Nanobody mutations against a bacterial DUF4440 domain-containing protein

The target is a DUF4440 domain-containing protein from bacteria.

Target sequence: MLATTPLEAVKELDDALERGDLEAVLSFYEDDAVVVVEPGRLARGKKDLGEFFTYLFTLTPSARQIKTRVIEAGNIALFISKWVFSGFDGNGQPISREAIATCVFRKNADEKWRLVIDNSFGPAILETTDP

Starting nanobody, numbered sequentially along the chain: QVQLQESGGGLVQAGDSLRLSCAASGRLSSKDAMGWFRQAPGKEREFVAASNSVPVLRDSVKGRFTISRNNAKNTVYLQMNSLKPEDTAVYYCVAILPKDDDPFSFGGLDFYWGQGTQVTVSS

All structures here are computed models, and the binding outcomes are predictions drawn from them, not measurements.

Step 1 mutates binder Phe106 to Gly in CDR3, and the result scores below the starting design. Neither version can be placed reliably on the target, so contacts cannot explain the drop. The starting design remains the incumbent, the best so far.

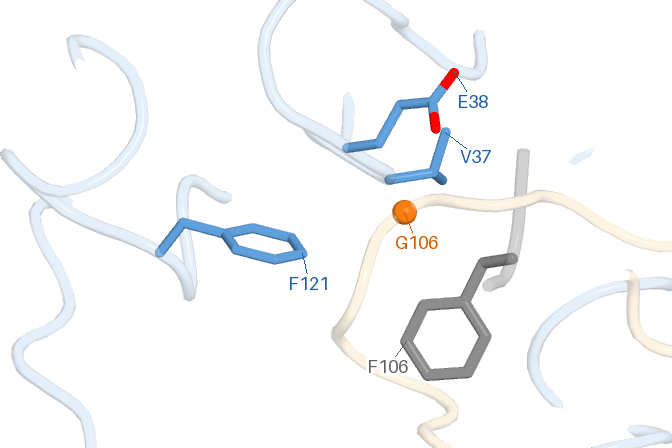
Phe106 to Gly near target Val37, Glu38 and Phe121, with the old binder laid onto the new pose, the old side chain gray, the new residue orange and the target blue. Dashes in these pictures mark polar contacts in a single prediction; the text counts only contacts that most of the models share.

Step 2, Val54 to Gln in CDR2, scores about level with the incumbent. The glutamine only grazes target Thr58 and Thr60, and there is no dependable earlier pose to compare. The mutation is not kept.

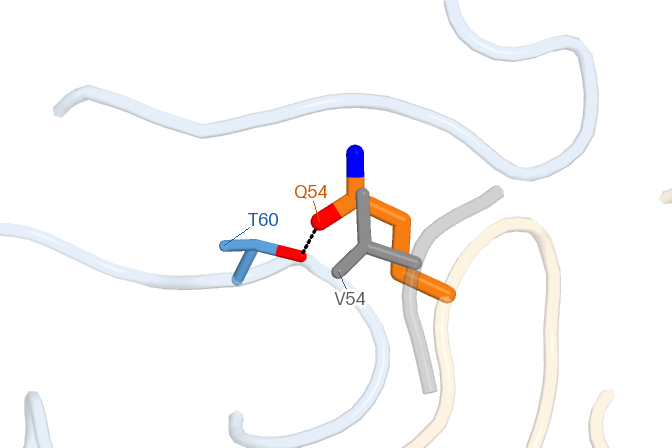
Val54 to Gln beside target Thr60.

Step 3 changes Ala33 to Leu in CDR1 and is predicted to bind worse. Leucine needs more room, but with the binding mode uncertain before and after, crowding is only a guess. Alanine stays.

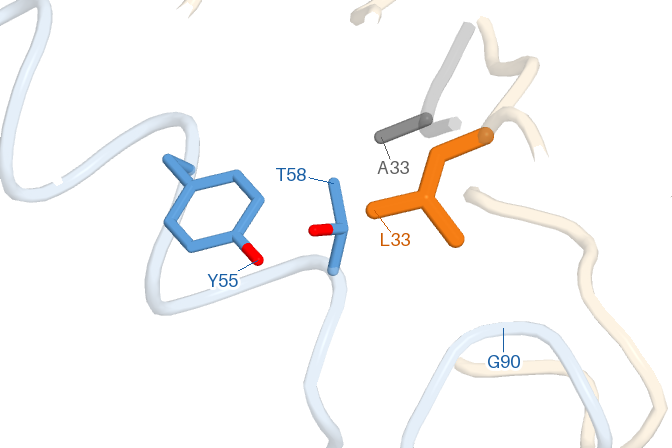
Ala33 to Leu with target Tyr55, Thr58 and Gly90.

Step 4, Phe104 to Asn in CDR3, is expected to hurt. A large aromatic ring gives way to a small polar amide, though neither model is settled enough to show which contacts, if any, suffer. Phenylalanine is retained.

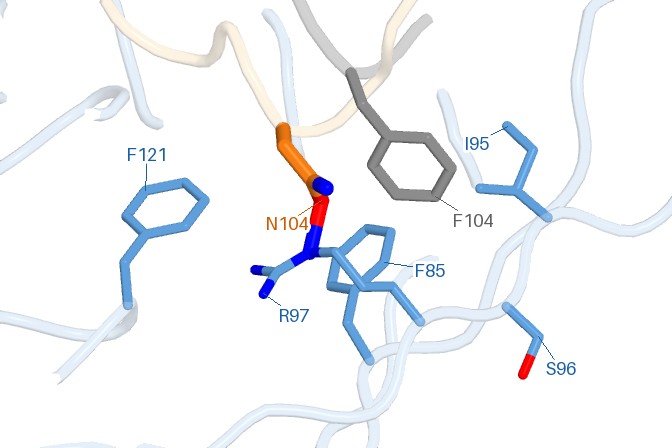
Phe104 to Asn with target Phe85, Ile95, Ser96, Arg97 and Phe121.

Step 5 takes Ala50 to Lys in CDR2 and scores below the incumbent. A long, charged side chain may be hard to accommodate here, but both poses are again too uncertain to tell. The mutation is dropped.

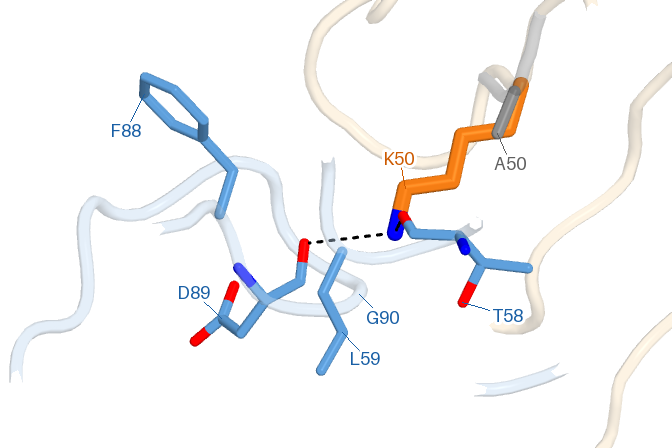
Ala50 to Lys near target Thr58, Leu59 and Phe88, with the old binder overlaid on the new pose.

Step 6 mutates Asn52 to Gly in CDR2, and the modelled interface improves. The binder now has a credible placement, with Gly52 just brushing target Thr58. So light a contact is unlikely to explain the gain; removing the side chain may instead let the loop bend or approach more closely. This design becomes the incumbent.

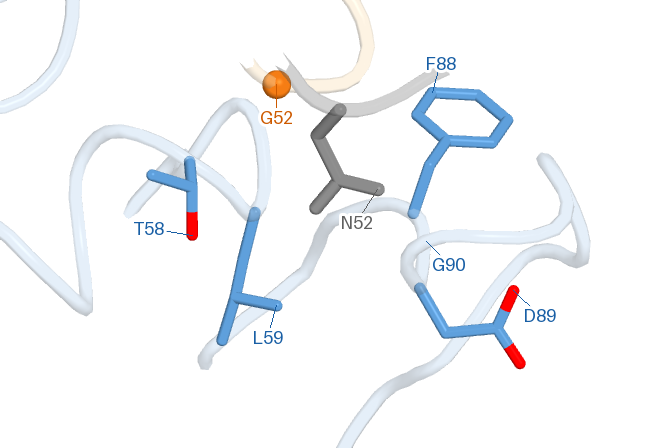
Asn52 to Gly with target Thr58, Leu59, Phe88, Asp89 and Gly90.

Step 7, Leu109 to Val in CDR3, is expected to enhance affinity. Both side chains rest against target Tyr55, and the contact changes lie elsewhere. Binder Phe37 now meets target Leu22, and binder Asp59 packs against target Arg19 and forms a salt bridge with it. Hydrogen bonds from binder Ser30 to target Asn91 and from the binder's Gly107 backbone to target Arg41 disappear, as does the packing of binder Pro98 on Tyr55. The shorter hydrophobic side chain seems to let the nanobody reseat, and it is carried forward.

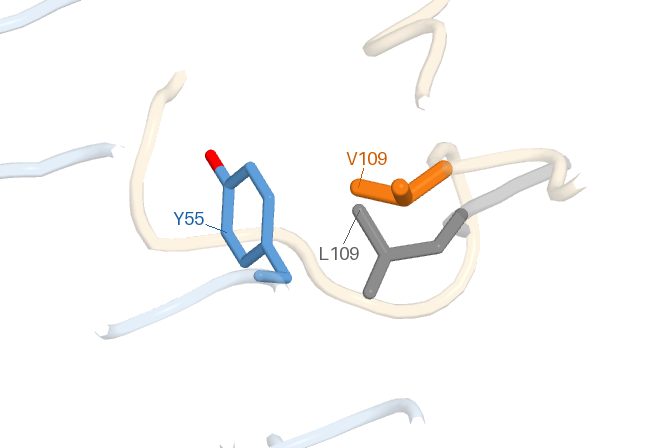
Leu109 to Val beside target Tyr55.

Step 8 changes Ser53 to Thr in CDR2, with little change in predicted binding. Serine only skims the target around Thr58, Thr60 and Phe88, whereas threonine packs against Phe88 and hydrogen-bonds to the backbone of target Asp89. Binder Asp59 loses its packing on target Arg19, which may offset those gains. Serine stays.

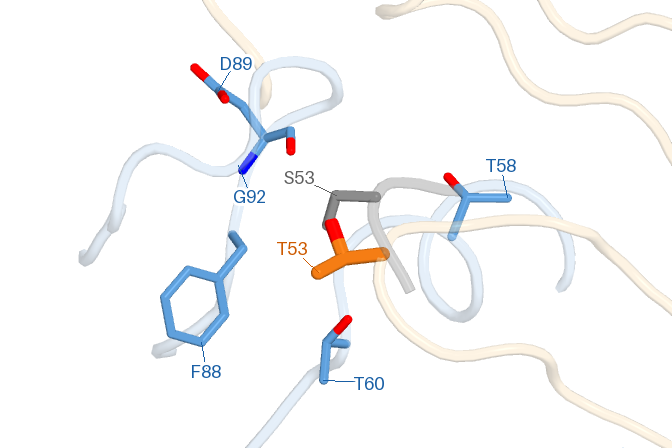
Ser53 to Thr with target Thr58, Thr60, Phe88, Asp89 and Gly92.

Step 9 pairs Val54 to Gly in CDR2 with Ser105 to Ala in CDR3 and is predicted to bind better. Valine scarcely reaches target Thr60, while glycine makes a backbone-to-backbone hydrogen bond with target Thr58, perhaps through its greater flexibility. Position 105 trades a hydrogen bond to target Glu38 for nonpolar contact with target Tyr55. Binder Ala33 and the Lys31 backbone also engage Tyr55, and binder Ser30 replaces Lys31 against target Gly90. Binder Pro103 loses its backbone bond to Tyr55, and binder Asp59 its packing on target Arg19. Neither mutation can be credited alone, and both enter the incumbent.

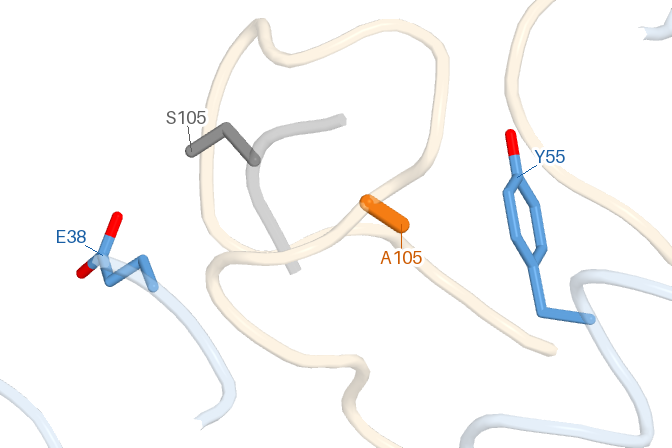
Ser105 to Ala with target Glu38 and Tyr55.

Step 10 combines Ser51 to Asn in CDR2 with Ile96 to Leu in CDR3, and the modelled interface deteriorates sharply. Position 51 still grazes target Thr58, and position 96 still lies against target Thr54 and Tyr55. Packing is lost between binder Ser30 and target Gly90 and between binder Val109 and target Glu51, which hardly accounts for so large a fall. Either new shape might disturb the loops, but their effects cannot be separated. Both are discarded.

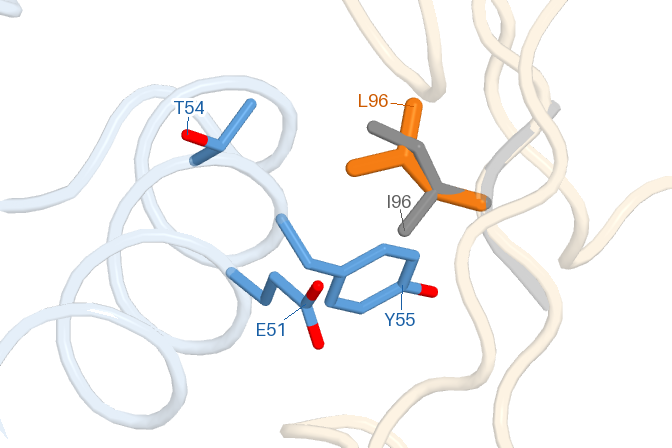
Ile96 to Leu with target Glu51, Thr54 and Tyr55.

Step 11, Arg58 to Lys in CDR2, scores on a par with the incumbent. Lysine keeps the charge but loses arginine's salt bridge to target Glu23 and finds no lasting partner. Binder Lys62 also loses a hydrogen bond to the backbone of target Arg19. These polar links apparently add little, and the incumbent stands.

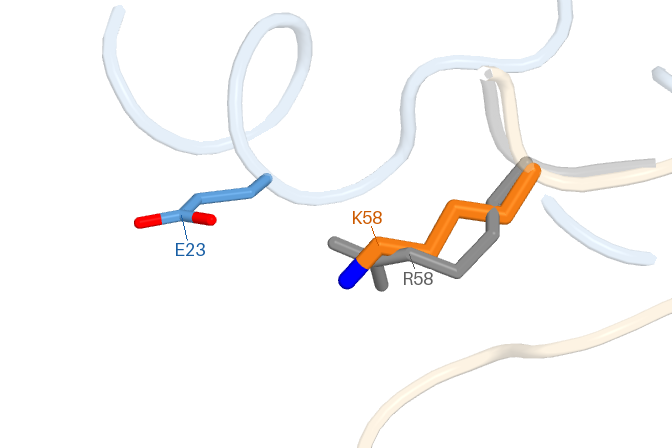
Arg58 to Lys beside target Glu23.

Step 12 mutates Gly108 to Arg in CDR3 and is expected neither to help nor to hurt. Glycine has no persistent contact, while arginine forms a salt bridge with target Glu38 but also sits near target Arg41, so attraction and repulsion may cancel. Contacts also shuffle elsewhere: binder Lys31 and Ala33 let go of target Tyr55, for example, and binder Ser53 bonds to target Thr60. The mutation is not adopted.

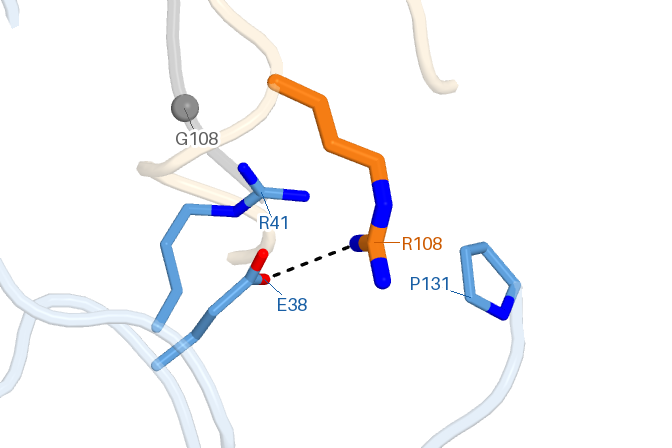
Gly108 to Arg near target Glu38, Arg41 and Pro131, with the old binder overlaid on the new pose.

Step 13 takes Phe106 to Ala in CDR3, and predicted binding holds about steady. The ring lies against target Phe52, Arg97 and Phe121, whereas alanine only brushes target Glu38. A new salt bridge from binder Glu44 to target Lys46 and a hydrogen bond from binder Ser53 to target Thr60 may compensate, although CDR1 also sheds contacts with target Tyr55 and Gly90. The drop with glycine in step 1 could therefore reflect a looser backbone or the different background more than the missing ring. Phenylalanine stays.

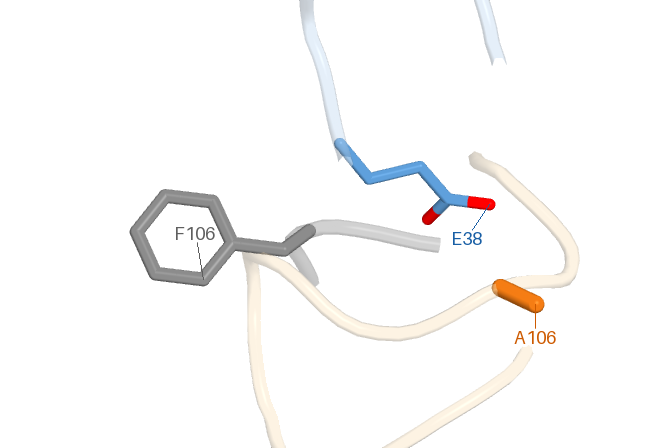
Phe106 to Ala near target Glu38, with the old binder overlaid on the new pose.

Step 14, Pro98 to Asn in CDR3, scores above the incumbent. Proline simply packs against target Tyr55; asparagine keeps that contact and adds a hydrogen bond, which plausibly suits a residue offering both a ring and a hydroxyl. The binder's Pro103 backbone regains its bond to Tyr55 as binder Lys31 and Ala33 release that residue. Lys31 replaces binder Ser30 against target Gly90, and binder Ser53 bonds to target Thr60. The mutation is carried forward.

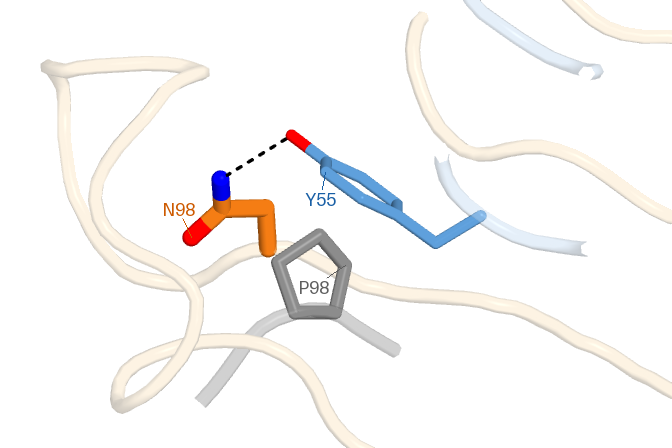
Pro98 to Asn beside target Tyr55.

Step 15 changes Ser29 to Thr in CDR1 and leaves expected affinity much the same. Neither residue stays in contact with the target, so the added methyl group probably has nothing to engage. The incumbent is unchanged.

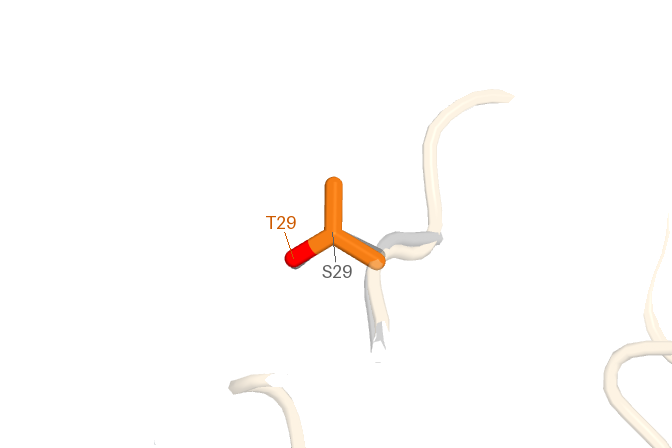
Ser29 to Thr, with no target residue near enough to draw.

Step 16, Ser53 to Ala in CDR2, scores about even with the incumbent. Alanine gives up the hydroxyl's hydrogen bonds to target Thr58 and Thr60, but keeps the backbone-to-backbone bond with Thr58 and the packing on target Phe88. Together with the neutral threonine in step 8, this suggests that several small side chains serve equally well. Serine is retained.

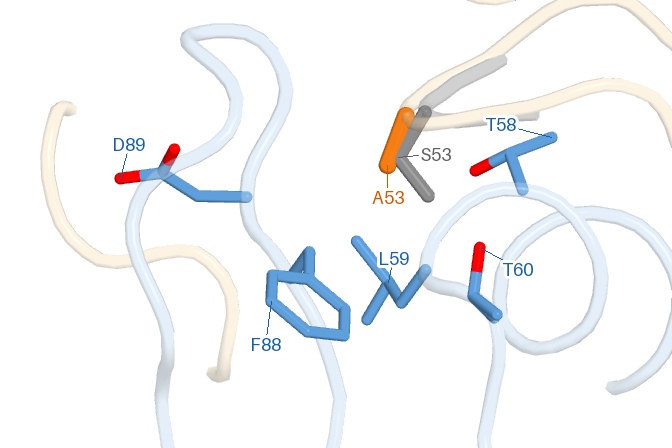
Ser53 to Ala with target Thr58, Leu59, Thr60, Phe88 and Asp89.

Step 17 mutates Asp100 to Gly in CDR3 and is predicted to bind about as well as the incumbent. Neither residue has a stable partner on the target, which may be why losing the charge matters little. The mutation is not kept.

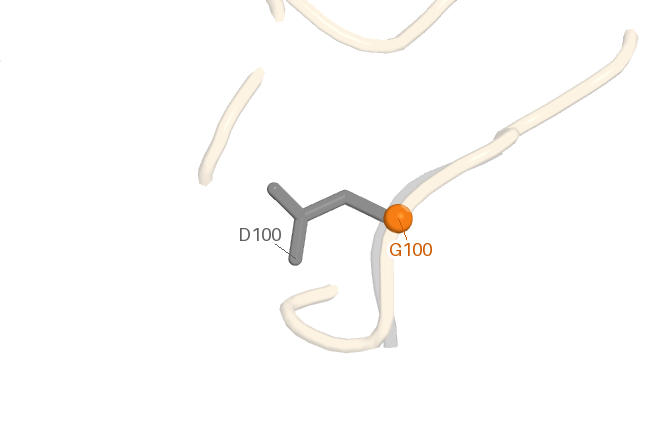
Asp100 to Gly, with no target residue near enough to draw.

The best design overall is the incumbent from step 14, carrying Asn52 to Gly, Val54 to Gly, Pro98 to Asn, Ser105 to Ala and Leu109 to Val. It scores far above the start, and its interface is modelled with confidence.

Final sequence: QVQLQESGGGLVQAGDSLRLSCAASGRLSSKDAMGWFRQAPGKEREFVAASGSGPVLRDSVKGRFTISRNNAKNTVYLQMNSLKPEDTAVYYCVAILNKDDDPFAFGGVDFYWGQGTQVTVSS

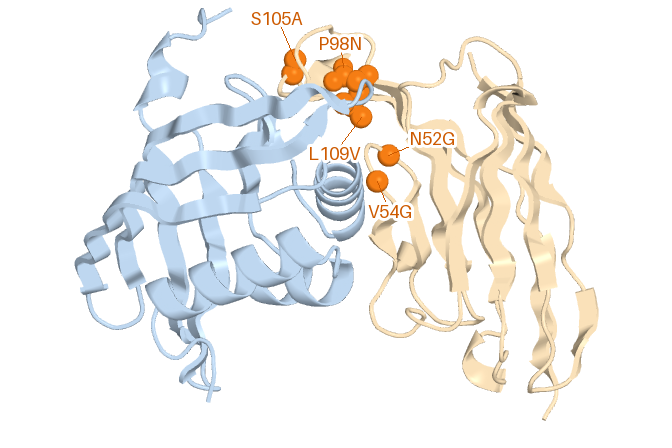
The whole final complex, with the target pale blue, the binder pale orange and the side chains that differ from the start as orange spheres.

The predictions favor a binder that surrounds target Tyr55 with CDR3. Binder Ile96, Phe106, Val109 and Phe111 supply hydrophobic packing on this helical residue, while Asn98 and the Pro103 backbone supply hydrogen bonds. Valine is preferred to leucine at 109, and asparagine to proline at 98. Binder Phe104 covers the target's strand residues Phe85, Ile95, Ser96 and Arg97. In the framework, Phe37 and Phe47 lie against target Thr54, with Phe47 also reaching target Leu22 and Phe57.

Near target Thr58, the models favor small CDR2 residues that appear to let the backbones meet: glycine at 52 and serine or a similarly small residue at 53. Glycine at 54 and alanine at 105 are supported only as a pair. Binder Asp59 and Arg58 complement target Arg19 and Glu23, although the Arg58 salt bridge seems dispensable, as does the Phe106 ring in a later background. Extra positive charge at 108 and the changes tried at 29 and 100 bring no predicted gain.

On the evidence of the uncertainly placed starting design, the predictions argue against leucine at binder position 33, lysine at 50, asparagine at 104 and glycine at 106. They argue most strongly against combining asparagine at 51 with leucine at 96.